Student: The target is a DWNN domain-containing protein from bony vertebrates. Its site combines strands and loops, with basic side chains beside nonpolar patches.

The target sequence is: MSYIHYKFASKLAYGTVIFNEPLISLSVLKREIMSREKLSAKHCKLQIFNAQTQKEYISEEDLIPKNSSVTVRRVPLLDVKTSNKTSVQYVLPFTG

The starting design, a helical minibinder of 82 residues, is: SKEVERLEKELYKLIDEMDKRIKENPKGKVYEKELLIVVSDFDDYLMNKEEMKSSVEELIEFLNILIKKLKNILKKIIKAEQ

A model of the two together, with the target as the first chain:
Amino acid sequence: MSYIHYKFASKLAYGTVIFNEPLISLSVLKREIMSREKLSAKHCKLQIFNAQTQKEYISEEDLIPKNSSVTVRRVPLLDVKTSNKTSVQYVLPFTG
Amino acid sequence: SKEVERLEKELYKLIDEMDKRIKENPKGKVYEKELLIVVSDFDDYLMNKEEMKSSVEELIEFLNILIKKLKNILKKIIKAEQ
Repeated sequence: MSYIHYKFASKLAYGTVIFNEPLISLSVLKREIMSREKLSAKHCKLQIFNAQTQKEYISEEDLIPKNSSVTVRRVPLLDVKTSNKTSVQYVLPFTG
Repeated sequence: SKEVERLEKELYKLIDEMDKRIKENPKGKVYEKELLIVVSDFDDYLMNKEEMKSSVEELIEFLNILIKKLKNILKKIIKAEQ
């Protein structure tokens, strides 16, 4: 049995994705996490980071080895018409 | 700082409660986008706080702003459940 251990940055609890291969693609991992957490693709998408390097997995074909730990962020889906305005209004506190 | 840690814990607790309420009652789901915008700000803070140059007082103010925003959204969610 192969495992990916995941933690949402904004949650204290951990989750686990179980699979039978030595590697899991980013796209499959995202789908499994969304399904397990009962999140709708209509409302959010995920960013997945390697927990130790903090590097984001970007390509949907990226392969993540079994027993990896990842940090997960929920990213809101913004309306196209208002998203430019809304994105500008949400200034990050550390962007100096 | 103990006050910063206390406020972080309050944010975790609020987010967990709001996530549970939205999962259990679809009437509150209309507010999920508002929740996730605040969650995204908290996520950015959590992932970058070691590199921040803000004073303890500035961090307390920022975290309290996020808490206030979450509590306002939670009131809307609870009202929608009625």

Tutor: Every structure and outcome here is a computed prediction, with no experiment to confirm it. Each variant is compared with the baseline, the best design so far. Residues belong to the binder unless I assign them to the target.

Student: Should K29R, D43I, L46K and F62W go forward?

Tutor: No; predicted binding falls sharply, and no reliable pose emerges. D43, on helix 2, hydrogen-bonds to target S10 and forms a salt bridge with target R73. Isoleucine can do neither, though any of the swaps may contribute.

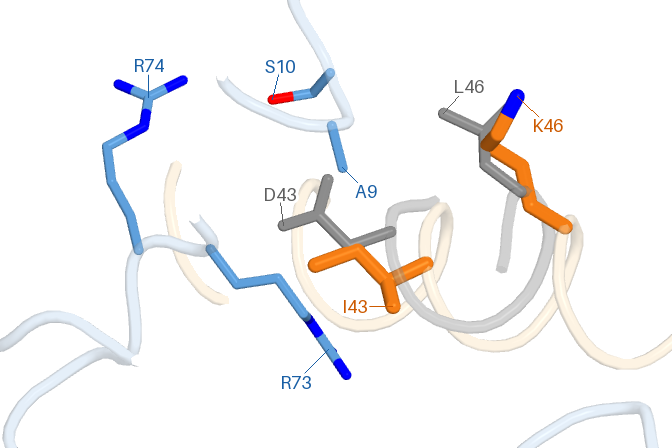
D43I and L46K overlaid on the earlier pose near target S10 and R73, with old side chains gray, new ones orange and target residues blue. Throughout, dashed lines are the polar contacts of just the one model drawn; some don't hold up in repeat predictions, and the text doesn't count them.

Student: True or false: Y12T, E32L, D43W and M52F change binding very little.

Tutor: False; modelled binding deteriorates greatly, leaving the pose uncertain. Threonine probably cannot replace Y12's ring, which rests against target S10, K11 and L12 from helix 1, and tryptophan removes D43's charge.

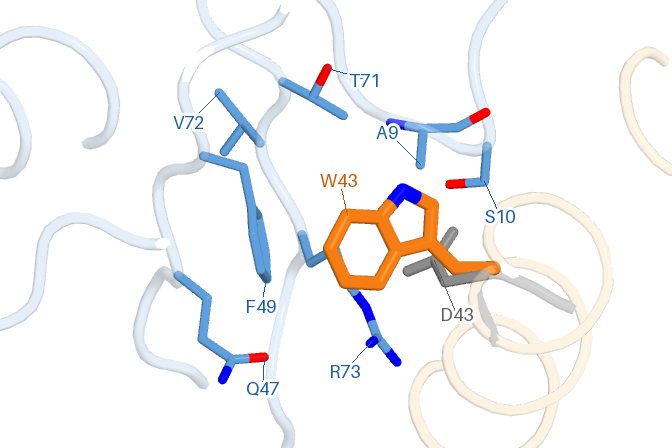
D43W overlaid on the earlier pose near target A9, F49 and R73.

Student: Is binding preserved, improved or reduced after K33D and L36A?

Tutor: Greatly reduced, in the prediction. Position 33 loses its hydrogen bond to the backbone of target L77. Leucine 36 touches target R74 and P76, whereas alanine, perhaps too small, reaches only the proline.

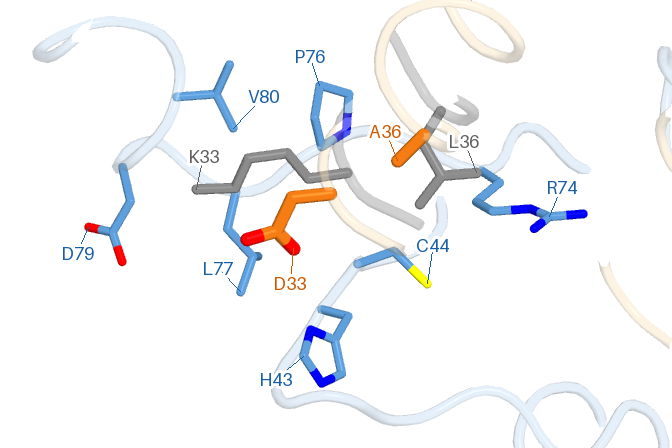
L36A and K33D near target R74, P76 and L77.

Student: Should K33I, L36V, S40V and L46K be kept?

Tutor: No; expected binding is far weaker, with no dependable pose. The first three swaps alter the helix 2 face that meets target R73, R74, P76 and L77, but their effects cannot be separated.

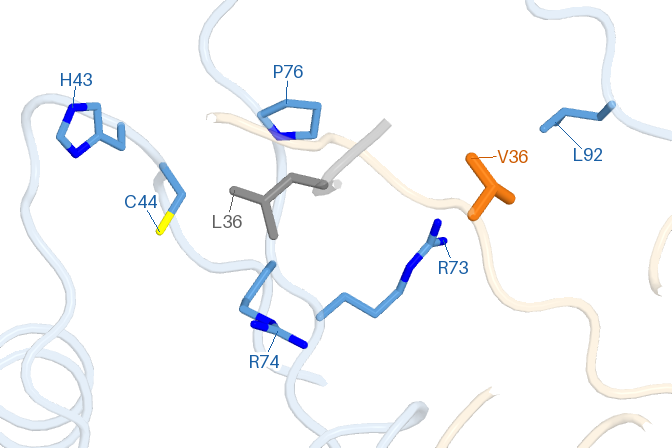
L36V overlaid on the earlier pose near target R74 and P76.

Student: True or false: I15V and K69M make little difference.

Tutor: False; predicted binding improves, making this the baseline. V15 settles against target K11, and M69 on helix 3 meets target Y90, where lysine had no stable contact. D16 gains a salt bridge to target K11, while D43 loses its bridge to target R73. Either swap could be responsible.

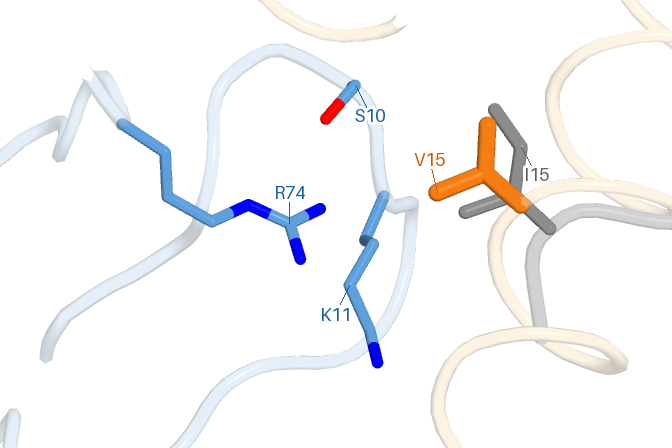
I15V near target S10, K11 and R74.

Student: How does binding fare after K23Q, K29Y, D43Q and S54Y?

Tutor: It is predicted to drop steeply, and the pose is unresolved. Both lysines contact target K38, S54 bonds to the backbone of target P93, and D43 bonds to target S10, so several attachments are at risk.

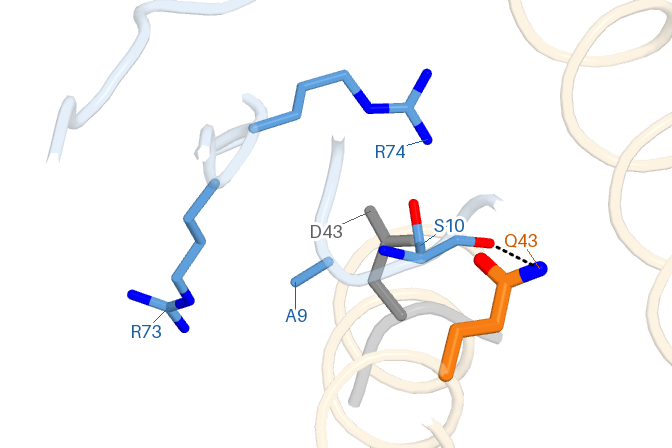
D43Q near target S10, R73 and R74.

Student: Should Y12F, D19H, D44N and I65V advance?

Tutor: No; computed binding is much worse, without a credible pose. D19 pairs with target K11 and R74, and D44 with target R73. Removing both acids plausibly leaves this basic patch poorly matched.

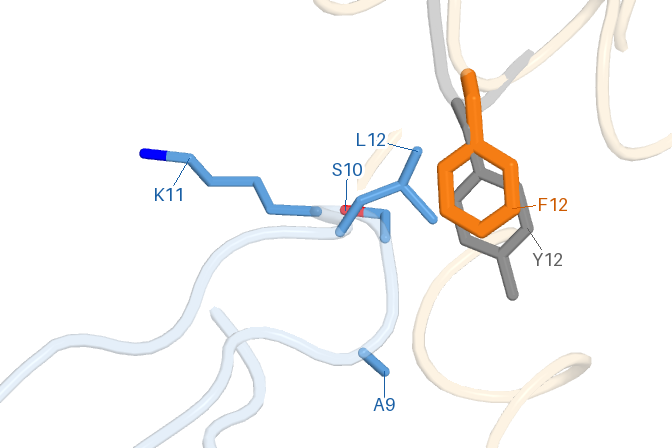
Y12F near target S10, K11 and L12.

Student: True or false: V15Y and D19W hardly affect binding.

Tutor: False; predicted binding deteriorates sharply. Y15 adds a hydrogen bond to target R74 and W19 touches target L39, but the salt bridges from D19 and D16 disappear. Aromatic bulk seems a poor trade for charge here.

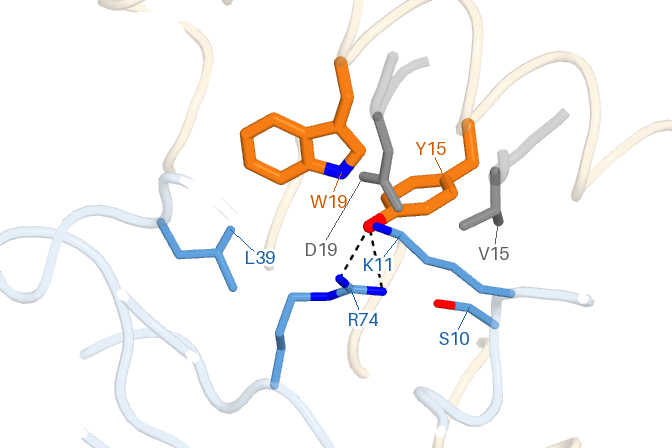
V15Y and D19W near target K11, L39 and R74.

Student: Is binding preserved, improved or reduced with Y12K, D41L, D43E and D44T?

Tutor: Heavily reduced in the model, with no trustworthy pose. The variant removes Y12's ring, D41's hydrogen bond to target Y90 and D44's charge, so the effect of lengthening acid 43 is unclear.

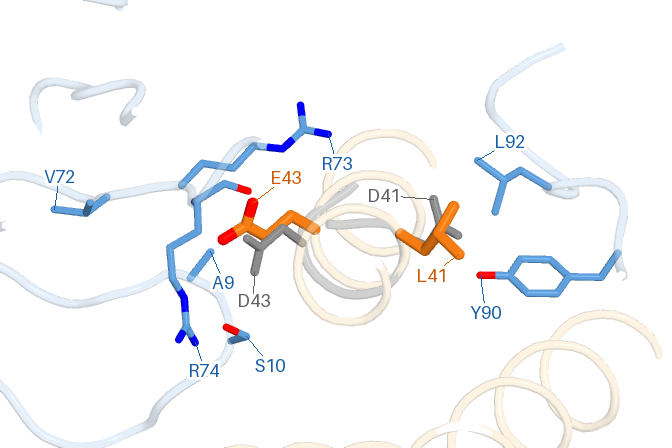
D43E and D41L overlaid on the earlier pose near target R73, R74 and Y90.

Student: Should L36V alone go forward?

Tutor: Yes; predicted binding improves, and this becomes the baseline. Valine keeps target C44, R74 and P76, exchanging target H43 for V75, while E32 now bonds to that histidine. The shorter branched side chain may let helix 2 sit more snugly.

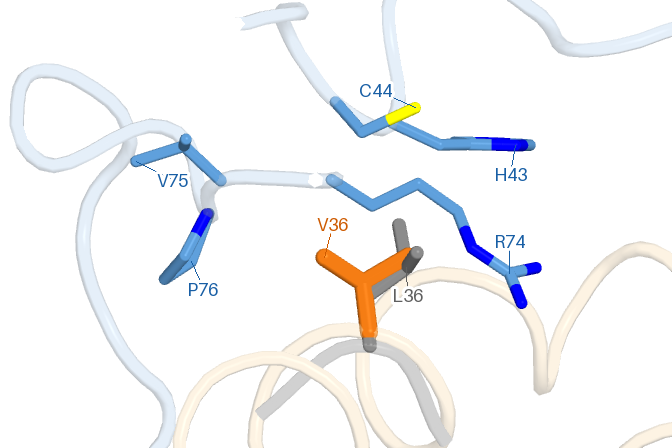
L36V near target C44, V75 and P76.

Student: True or false: D16A and M69V change little.

Tutor: False; modelled binding is far poorer and the pose uncertain. Alanine cannot keep D16's salt bridge to target K11, and valine may fall short of target Y90.

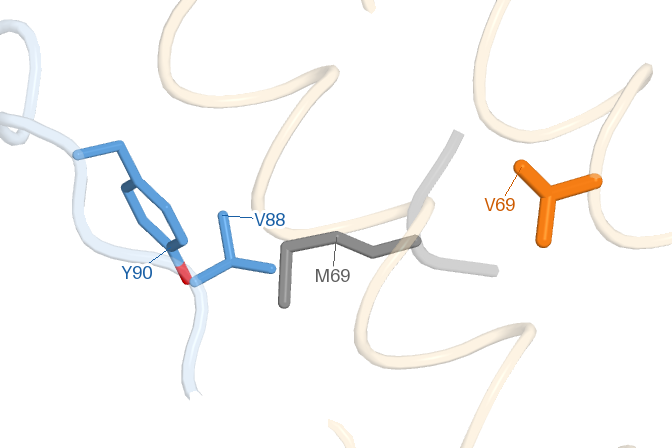
M69V overlaid on the earlier pose near target V88 and Y90.

Student: What happens to binding with K9M, V39A, D41A and D43E?

Tutor: It is predicted to improve, giving a new baseline. M9 gains contact with target L12. E43 still bonds to target S10 and adds a salt bridge to target R74, plausibly through its longer reach. Both alanines only graze the target, and position 41's bond to target Y90 goes. No single swap can take the credit.

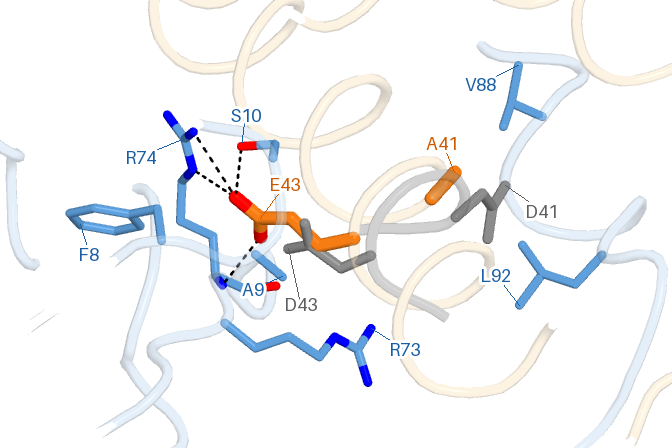
D43E and D41A near target S10, R74 and L92.

Student: Should E43Q and Y45S be adopted?

Tutor: No; expected binding falls greatly, with no reliable pose. Glutamine has glutamate's length but lacks the charge to pair with target R74, and serine removes the ring lying against target F94.

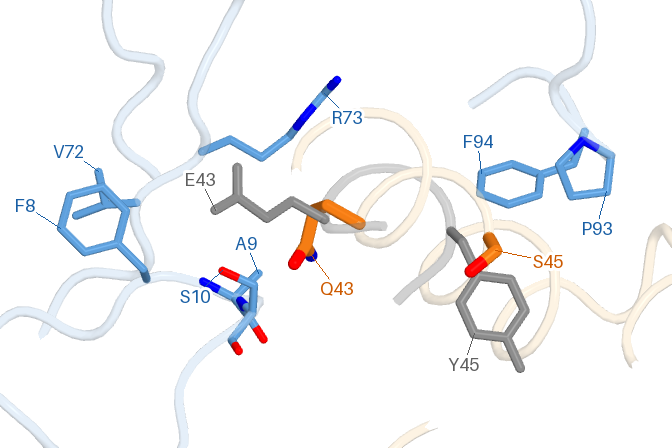
E43Q and Y45S overlaid on the earlier pose near target S10, R73 and F94.

Student: True or false: E32S, V36Q, D44E and M69F leave binding much the same.

Tutor: False; computed binding deteriorates markedly. S32 loses the hydrogen bonds to target S40, and F69 loses methionine's contact with target V88. Q36 bonds to target R74 but leaves target P76. E44 retains the salt bridge to target R73, so the damage may lie elsewhere.

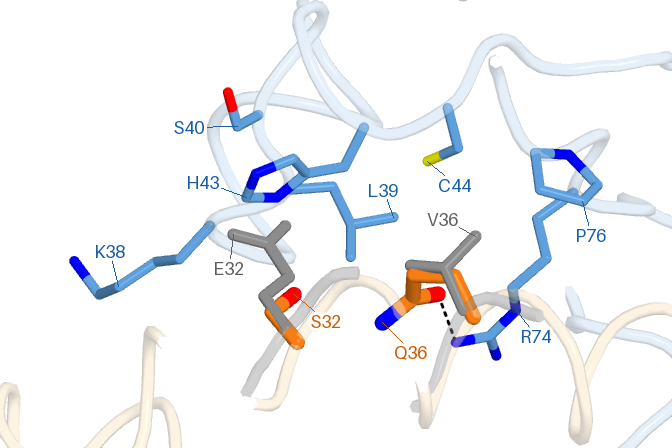
V36Q and E32S near target S40, R74 and P76.

Student: Is binding preserved, improved or reduced following E32R, K33E, K49R and M52Q?

Tutor: Reduced, by prediction. R32 gives up the bonds to target S40, E33 the bond to target L77, and Q52 the packing against target P93 and F94. Position 49 makes no lasting contact either way.

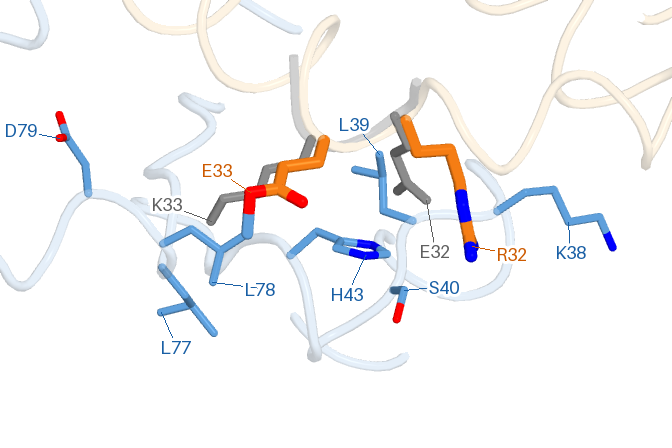
E32R and K33E near target S40, H43 and L77.

Student: Should D44T alone advance?

Tutor: No; predicted binding plunges, and the pose is unresolved. D44 lies against target R73 and F94 and forms a salt bridge with the arginine. Neutral, branched threonine cannot make that bridge, which suggests it is an anchor.

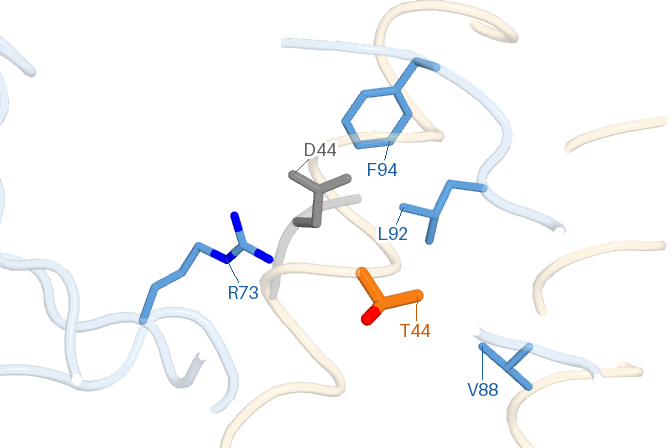
D44T overlaid on the earlier pose near target R73 and F94.

Student: True or false: D19R, E32D, E43M and M47Q matter little.

Tutor: False; modelled binding worsens severely, without a dependable pose. R19 would put positive charge beside target K11 and R74, M43 removes another acid, and Q47 brings a polar group toward target F49.

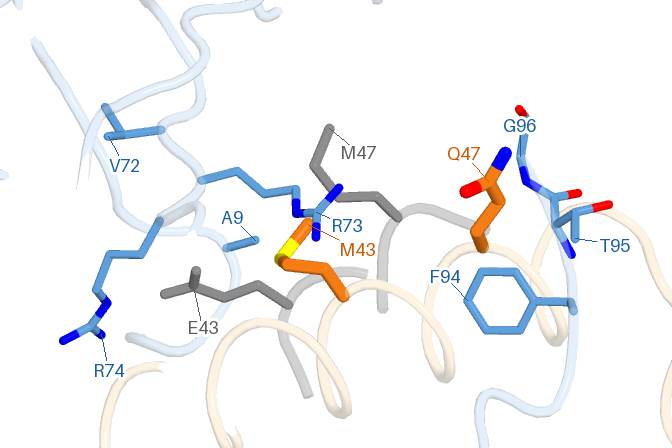
E43M and M47Q overlaid on the earlier pose near target A9, R73 and R74.

Student: How does binding respond to K23A, I37L, L46M and M47L?

Tutor: It improves in the prediction, so this becomes the baseline. A23 loses a salt bridge to target E37 but may relieve repulsion from target K11. M46 rests on target A9, which leucine only brushed. L37 keeps target P76 but leaves T86, and L47 retains methionine's partners. The individual contributions are unknown.

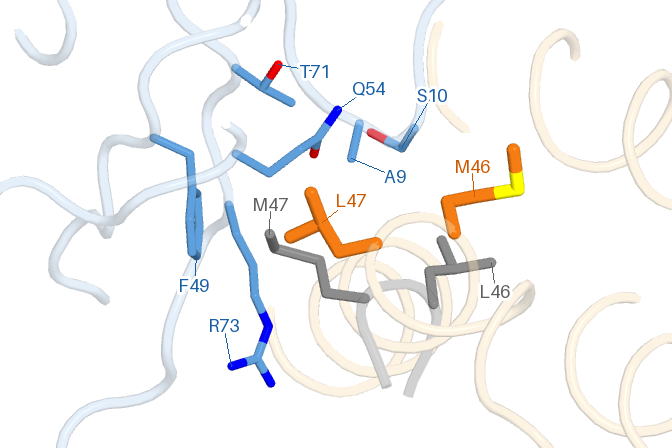
M47L and L46M near target A9, F49, T71 and R73.

Student: Should L37R go forward?

Tutor: It is optional; predicted binding is about the same, and the baseline keeps leucine. Arginine also lies against target P76, presumably using its nonpolar stem.

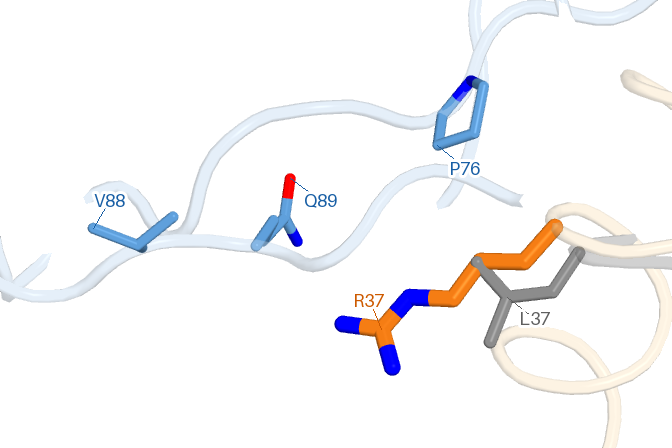
L37R near target P76, V88 and Q89.

Student: Which design is best overall?

Tutor: The one carrying K9M, I15V, K23A, L36V, I37L, V39A, D41A, D43E, L46M, M47L and K69M. It is predicted to bind far better than the start, with a confidently modelled interface.

Its sequence is: SKEVERLEMELYKLVDEMDKRIAENPKGKVYEKELVLVASAFEDYMLNKEEMKSSVEELIEFLNILIKMLKNILKKIIKAEQ

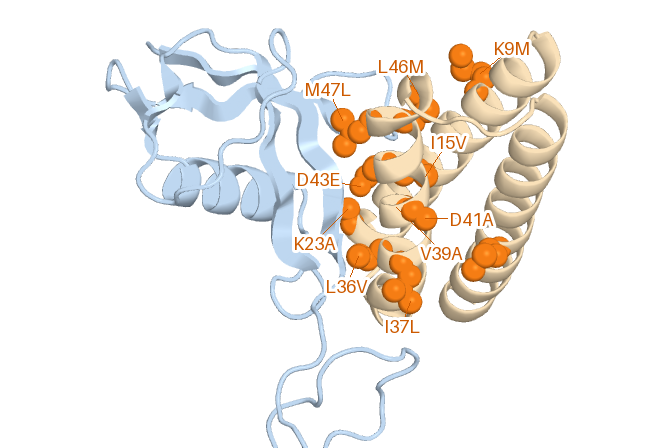
The final complex, with the target pale blue, the binder pale orange and side chains that differ from the start as orange spheres.

Student: What does this target want from a binder?

Tutor: The predictions favor acids facing its basic patch: D19 for target K11 and R74, E43 for target R74 and S10, and D44 for target R73. They also favor compact, nonpolar V36 against target C44, R74 and P76. Single swaps support D44 and V36, while the other preferences are inferred from grouped swaps.

Around these, the favored design hydrogen-bonds to target S40 through E32, covers target L12 with M9 and Y12, and sets nonpolar M46 and L47 against target A9, with L47 also reaching target F49. Position 37 accepts leucine or arginine. The predictions argue against neutralizing or reversing the acids at 19, 43 and 44 and, less directly, against removing Y12's ring, losing E32's hydrogen bonds, or placing alanine or glutamine at 36.